Scientist: The target is an alpha/beta superfamily hydrolase from Gammaproteobacteria: MTTTVCFAHGKESGPWGRKISALADVARQRGLAVMSPDYRFTMDPDERVAHLLGQHLPPGDNLILVGSSMGGYVSAVASGTLRPRGLFLLAPAVDIPGYPGDTTPRAGLTEVVHGWHDTIIPPETVVGWAQRHTVRLHLVDSEHTLTDHIEWLCRAFDAFLTETGAGKA

The starting binder is a nanobody: QVQLQESGGGLVQAGGSLRLSCAASGTDLSTYLNGWYRQAPGKERELVAGISKSGNVIYADSVKSRFTISRDNAKNTVYLQMNSLKPEDTAVYYCAAFRSGRGVEFYWGQGTQVTVSS

Predicted starting complex, target first:
């Protein structure tokens, strides 16, 4: 069974924005299946979790979740049920008001990238979350969207896929 | 005890219409994301239509403009109106209710067969 990378986009974006499209290309070059559900019908993060869990997904050993901002929250919460091989989070909306779900990451490998200048999700909040869960965290010289670091994100994601054993480089 | 019960399936000629109903007991459907899924023989289960708590809807491309999802809170029931049916719509149709917050809840109905003859 082919490993699937499933993306969850942020609150104000769509399933195939610049960041997701670039990361999807990394996954495709490794021969991985890619999906990116459209969450735009709801702004409720917990309805987005439900939408992800309603997708037809491979077993967790063949699943990698990638989530940005609100999609980071969605992917982290869903990991409790889906138990993915990998969980790759970009500026995740964790430990902030309005997001009541359990974001404990339940994945074979979890990695987070966050911007020092993020004014939407404070970097100190994500540091605290990552410390509590002992996950890998990169803090980069960027803001909430991380779009000025897309080339670096692609290299980091490629290395992450290698570490999970997903596909060929 | 939450239960979802589908009804309204059956055999219909191509071009015809059916209305599926999903009645819930043991919970209030209006607090859930509600959806209709289908599974044809030898295929994966796929989302057909979804309706959010606030009433926003999403449809699979294959059923857009032909199917309509709706919810009647007074009857605690979710509907799928299926018009202009095609043989490709033949499947078992499942109602689902999903809610996430402190914990994850998801419920599926038993399914109702829809068969569209040419």
């Amino acid at each position: 069974m082919t490993t699937t990378v499933c993306f969850a986009h942020g609150k104000e974006s769509g399933p195939w924005g610049r960041k997701i499209s670039a990361l999807a290309d990394v996954a495709r070059q490794r021969g991985l299946a890619v999906m990116s559900p459209d969450y735009r019908f709801t702004m409720d993060p917990d309805e987005r979790v439900a939408h992800l869990l309603g997708q037809h997904l491979p077993p967790g050993d063949n699943l990698i979740l990638v989530g940005s901002s609100m999609g980071g929250y969605v992917s982290a919460v869903a990991s409790g049920t889906l138990r993915p091989r990998g969980l790759f989070l970009l500026a995740p909306a964790v430990d902030i008001p309005g997001y009541p779900g359990d974001t404990t990451p339940r994945a074979g490998l979890t990695e987070v990238v966050h911007g020092w200048h993020d004014t939407i999700i404070p970097p100190e909040t994500v540091v605290g979350w990552a410390q509590r869960h002992t996950v890998r965290l990169h803090l980069v010289d960027s803001e909430h969207t991380l779009t000025d670091h897309i080339e670096w994100l692609c290299r980091a994601f490629d290395a992450f896929l290698t570490e999970t054993g997903a596909g060929k480089a | 005890q939450v239960q979802l019960q589908e009804s309204g399936g059956g055999l219909v000629q191509a071009g015809g219409s059916l209305r599926l109903s999903c009645a819930a007991s043991g919970t209030d459907l209006s607090t859930y994301l509600n959806g209709w899924y289908r599974q044809a023989p030898g295929k994966e289960r796929e989302l057909v239509a979804g309706i959010s708590k606030s009433g926003n809807v999403i449809y699979a491309d294959s059923v857009k403009s032909r199917f309509t999802i709706s919810r009647d809170n007074a009857k605690n029931t979710v509907y799928l109106q299926m018009n202009s049916l095609k043989p490709e719509d033949t499947a078992v149709y499942y109602c689902a209710a999903f809610r996430s917050g402190r914990g994850v809840e998801f419920y599926w109905g038993q399914g109702t067969q829809v068969t569209v003859s040419s």

Where do they meet?

Colleague: Mainly along a helical stretch of the target carrying D46, E47, V49, A50, H51, L53 and G54, with F41, D44 and H56 in the flanking loops. The binder's CDR2 loop covers the F41 end, its CDR1 and CDR3 loops lie against the helix, and its framework reaches target G54 and H56. Numbering is sequential along each chain, without an antibody scheme. Both the structures and the verdicts on binding are computed rather than measured.

Scientist: Is V104Y in the binder a favourable replacement?

Colleague: It is predicted to be neutral, so the starting design remains the running best. V104, in CDR3, rests against target L53. Tyrosine keeps that contact and also reaches target V49, A50 and V77. Elsewhere, binder I58 picks up target D38, while binder S100 loses target V49. Touching more of the target need not improve a design.

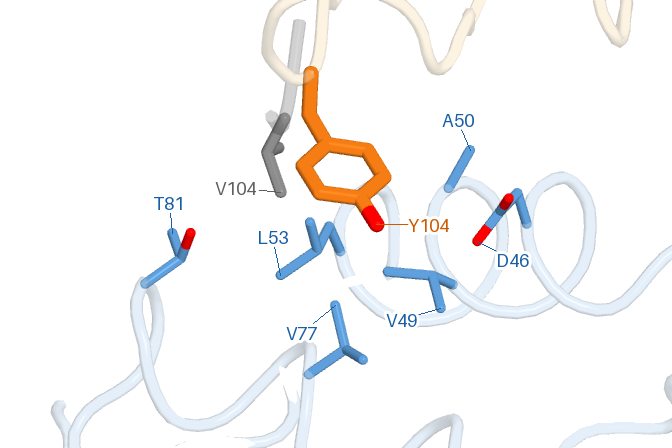
V104Y near target V49, A50, L53 and V77, with the old side chain gray, the new one orange and target residues blue. The close-ups each come from a single predicted structure, whose polar contacts are dashed; the text counts only contacts that most of the models share.

Scientist: Summarise the binding consequence of S52I.

Colleague: Greatly reduced predicted binding. S52, in CDR2, sits against the ring of target F41. The isoleucine design has no reliable pose, so I can only infer that a larger, branched side chain fits that spot poorly.

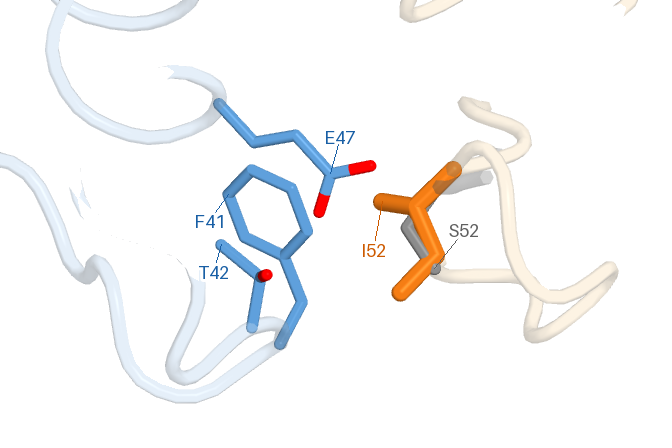
S52I beside target F41, T42 and E47.

Scientist: Say G101Q goes into the binder. Gain, loss, or no real change?

Colleague: A predicted loss. G101, in CDR3, only grazes target D46, P100, G101 and D102, and with glutamine the binder's placement is uncertain. Those light contacts explain little. Glycine may allow a loop shape or a close approach that a longer side chain disturbs.

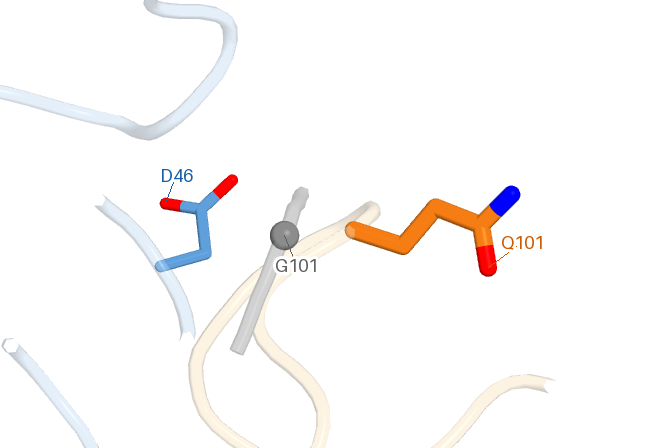
Binder G101Q beside target D46.

Scientist: How well does the F98E design bind, compared with the running best?

Colleague: Less well, by prediction. F98, in CDR3, lies over target A50 and G54, whose small size leaves room for a nonpolar group to approach the helix. Glutamate yields no dependable pose. Burying its charge on that patch is probably costly.

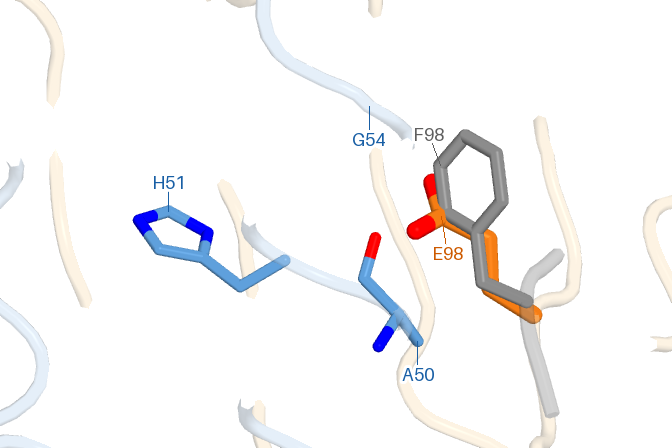
F98E with target A50, H51 and G54.

Scientist: What does I58W do to binding?

Colleague: It is expected to weaken it. I58 is another CDR2 residue leaning on target F41. Tryptophan could in principle stack with that ring, but no convincing arrangement emerges. Its double ring may be too bulky here.

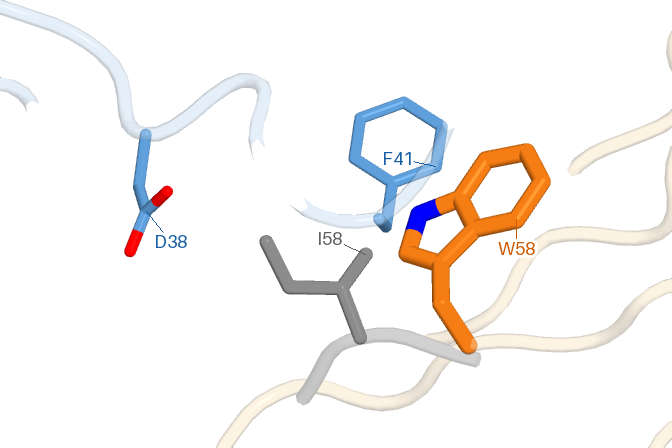
I58W beside target D38 and F41.

Scientist: Quick check on L33I: gain, loss, or wash?

Colleague: A computed loss. L33, in CDR1, spans the target's loop and helix, touching F41, A50 and H51. The isoleucine design cannot be placed with confidence. The two side chains have the same size and similar greasiness, so the likely issue is shape: isoleucine branches closer to the backbone.

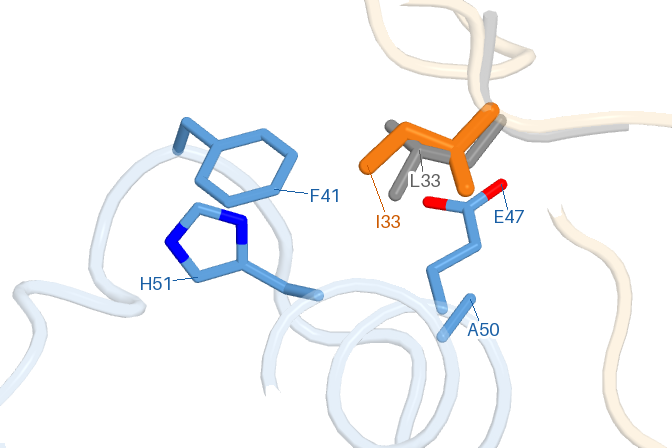
L33I among target F41, E47, A50 and H51.

Scientist: Would S52G be favourable for binding?

Colleague: No, it is predicted to be strongly unfavourable. Glycine removes the side chain that meets target F41, and no trustworthy pose remains. Since isoleucine also fares badly, serine may offer just the size or polarity this spot takes. Glycine could also loosen CDR2.

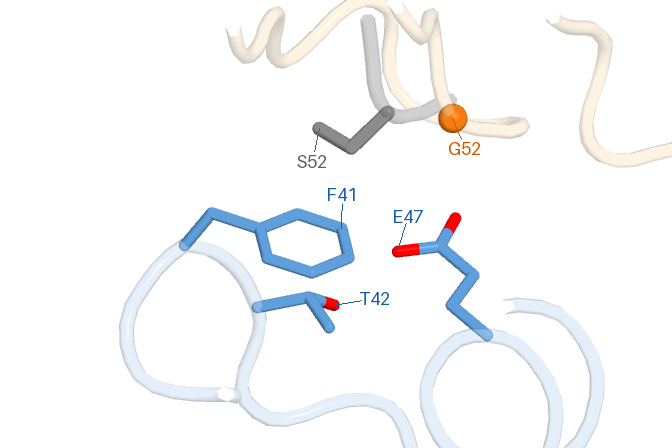
S52G beside target F41, T42 and E47.

Scientist: Sum up the effect of L33F.

Colleague: Reduced predicted binding. Leucine nestles among target F41, A50 and H51, whereas the phenylalanine design has no clear pose. With both a rebranched and a larger side chain doing worse, the position seems to need leucine's shape as well as its nonpolar character.

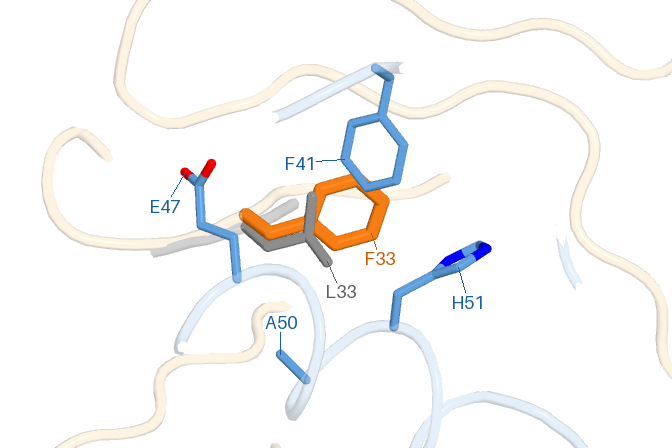
L33F among target F41, E47, A50 and H51.

Scientist: Suppose the binder carries S100A. Gain, loss, or no real change?

Colleague: A large predicted gain, and this design becomes the running best. S100, in CDR3, sits against target D46 and V49, and alanine touches the same pair, so the contacts alone don't explain it. Plausibly, serine's hydroxyl gives up water without finding a good hydrogen bond, a cost that alanine's methyl group avoids.

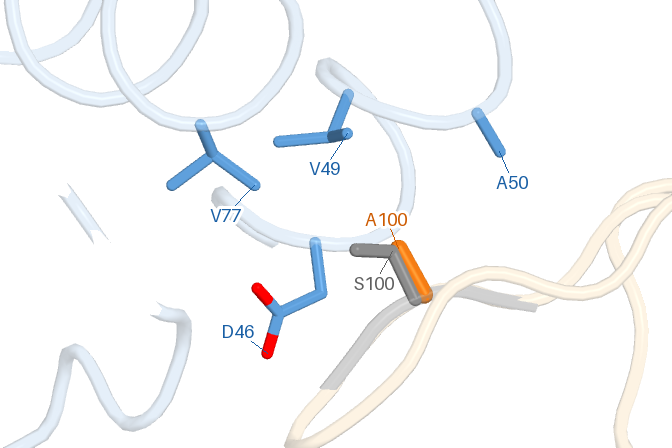
S100A with target D46, V49, A50 and V77.

Scientist: How does adding I58H compare with that running best?

Colleague: It is predicted to bind far less well. Isoleucine offers target F41 a nonpolar surface, and with histidine the pose is unresolved. As with tryptophan, a flat ring may fit poorly, and histidine's polarity could add to the cost.

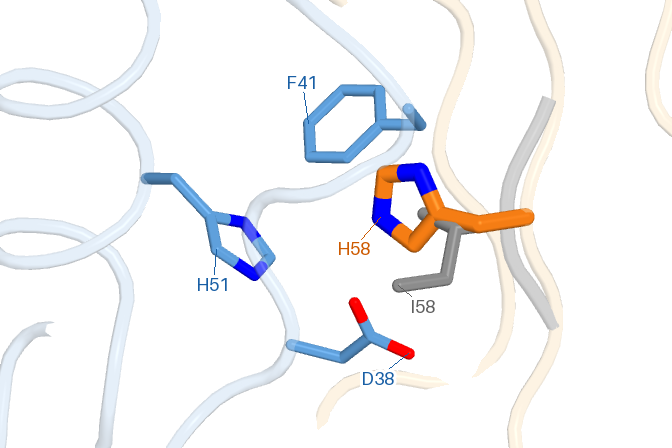
I58H laid onto the earlier design's pose, with target D38, F41 and H51.

Scientist: What does V104I do to binding?

Colleague: It strengthens predicted binding, and joins S100A in the running best. Valine and isoleucine both rest on target L53, so the extra carbon may simply make that hydrophobic contact snugger. Tyrosine reaches further without benefit, which suggests that fit matters more than size.

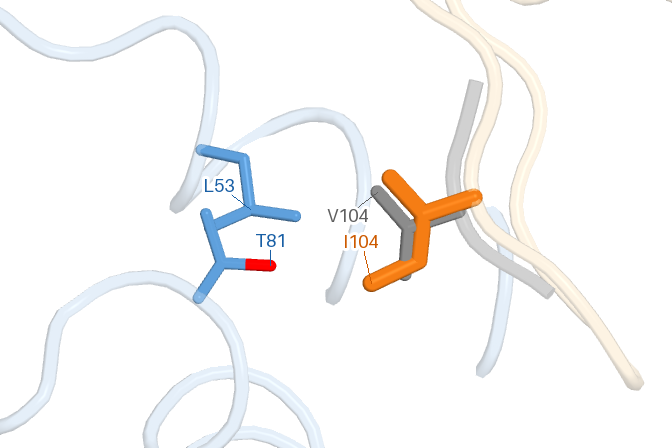
V104I beside target L53 and T81.

Scientist: Quick check on R102K: gain, loss, or wash?

Colleague: A wash in the predictions, so arginine stays. R102, in CDR3, just brushes target P100, and lysine does likewise. Exchanging one long, positive side chain for another at the rim probably changes little that the target encounters.

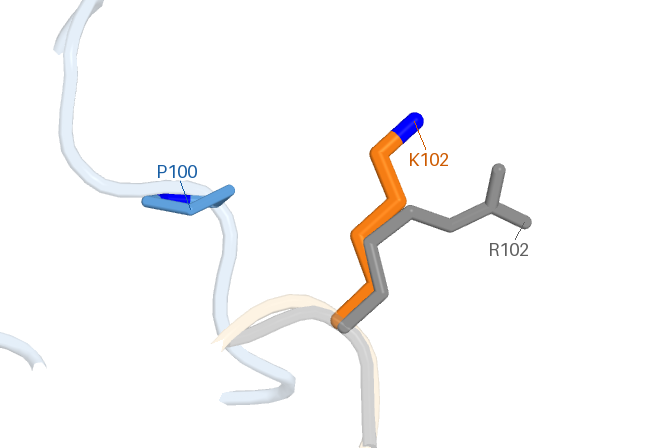
R102K beside target P100.

Scientist: Does I58L count as a favourable replacement?

Colleague: It is computed to be neither favourable nor harmful, and isn't carried forward. In the running best, I58 touches target D38 and F41, while leucine keeps only F41. Set beside tryptophan and histidine, this suggests that a medium-sized aliphatic group against F41 is what matters, and that the D38 contact is dispensable.

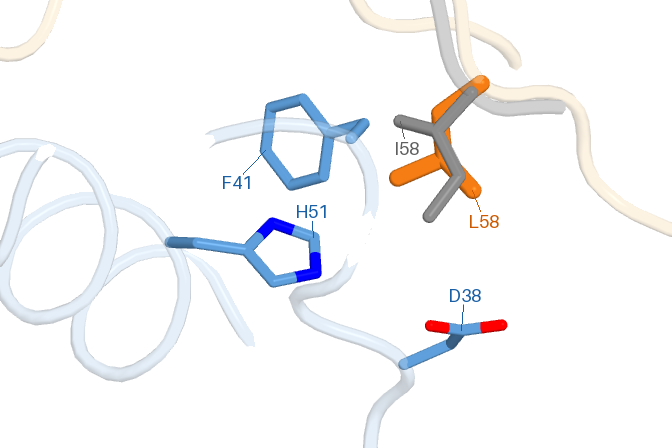
I58L with target D38, F41 and H51.

Scientist: Summarise what K53D means for binding.

Colleague: Sharply reduced binding is predicted. K53, in CDR2, forms a salt bridge with target D44, and lies against target E47, with which it also shares a backbone hydrogen bond. Aspartate gives no credible pose. Reversing the charge presumably turns attraction to those two acidic residues into repulsion.

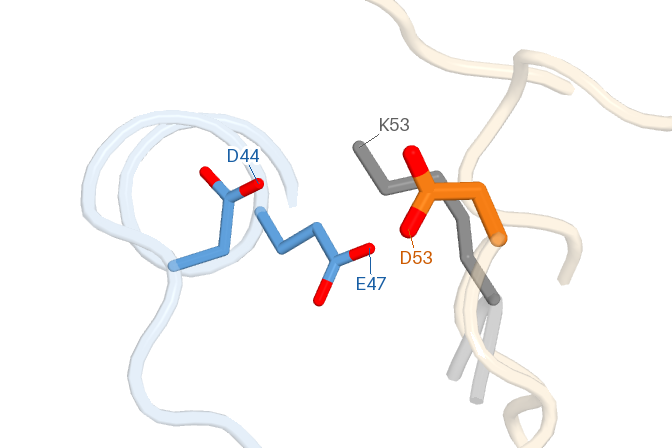
K53D beside target D44 and E47.

Scientist: Say F98L goes in. Gain, loss, or no real change?

Colleague: A predicted gain, so the running best now carries F98L, S100A and V104I. Phenylalanine touches target A50 and G54, and leucine only A50, so the benefit isn't evident from the contacts. A smaller nonpolar side chain may let CDR3 settle more comfortably on the helix. Glutamate is smaller too, but brings a charge.

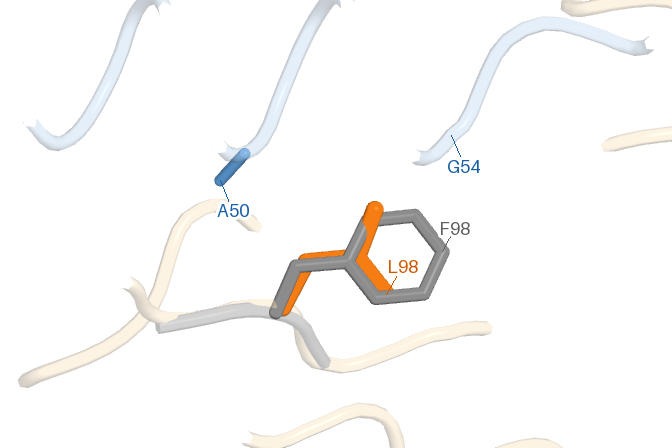
F98L beside target A50 and G54.

Scientist: Does the A100H design bind better than the running best, less well, or just as well?

Colleague: Less well, as modelled, so alanine stays. Histidine keeps alanine's contacts with target D46 and V49, adds a hydrogen bond to D46 and reaches target V77. Meanwhile, binder framework residue Y37 loses its contact with target G54. Serine and histidine both trail alanine, so burying a polar group here may cost more than a hydrogen bond repays.

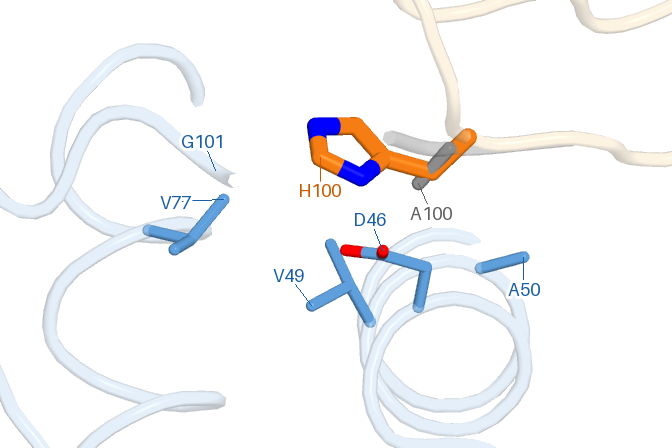
A100H with target D46, V49, A50 and V77.

Scientist: What does R102K do now that leucine is at position 98?

Colleague: Nothing notable; predicted binding holds steady and the running best is unchanged. Either side chain only skims target P100. Binder Y37 no longer rests on target G54, nor binder N56 on target F41, at no apparent cost. That makes the lost Y37 contact a doubtful explanation for the A100H result.

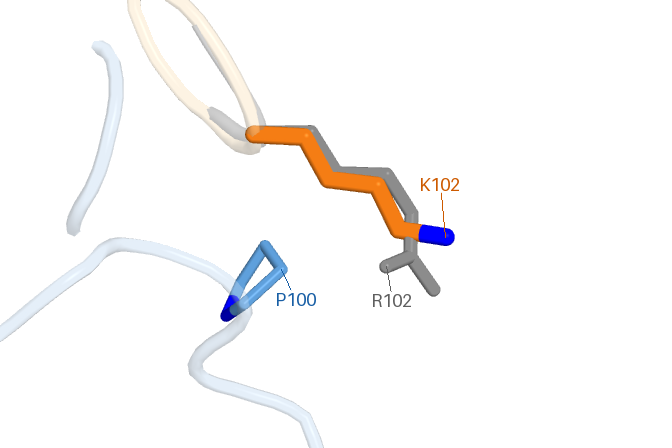
R102K with target P100.

Scientist: Which design comes out best overall?

Colleague: The one with F98L, S100A and V104I, all in CDR3. It is predicted to bind far better than the start, and its interface is modelled with confidence.

Its sequence is: QVQLQESGGGLVQAGGSLRLSCAASGTDLSTYLNGWYRQAPGKERELVAGISKSGNVIYADSVKSRFTISRDNAKNTVYLQMNSLKPEDTAVYYCAALRAGRGIEFYWGQGTQVTVSS

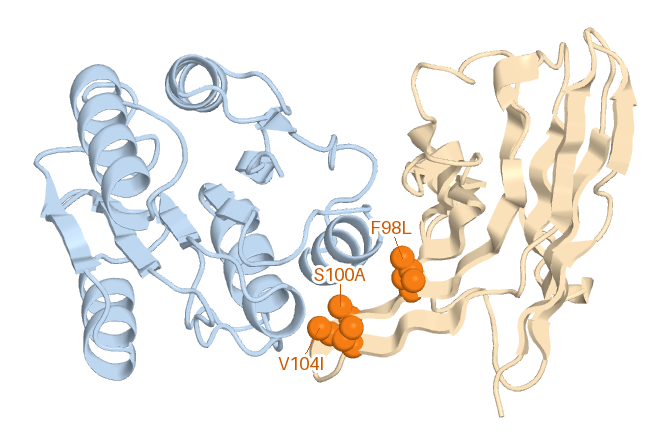
The whole final complex, with the target pale blue, the binder pale orange and the side chains of L98, A100 and I104 as orange spheres.

Scientist: So what does this target want from a binder?

Colleague: The predictions favour a close fit around target F41: leucine at binder position 33, serine at 52, and isoleucine or leucine at 58. They also favour keeping the positive K53 facing target D44 and E47. Along the helix, they prefer modest aliphatic side chains, with binder L98 on target A50, A100 against target D46 and V49, and I104 on target L53. Binder position 102 accepts arginine or lysine.

They argue against acidic residues at binder positions 53 and 98, rings at 33 and 58, isoleucine at 33 and 52, glycine at 52, polar groups at 100, and glutamine in place of glycine at 101. On this surface, predicted binding appears to depend more on suitable shape and polarity than on reaching additional target residues.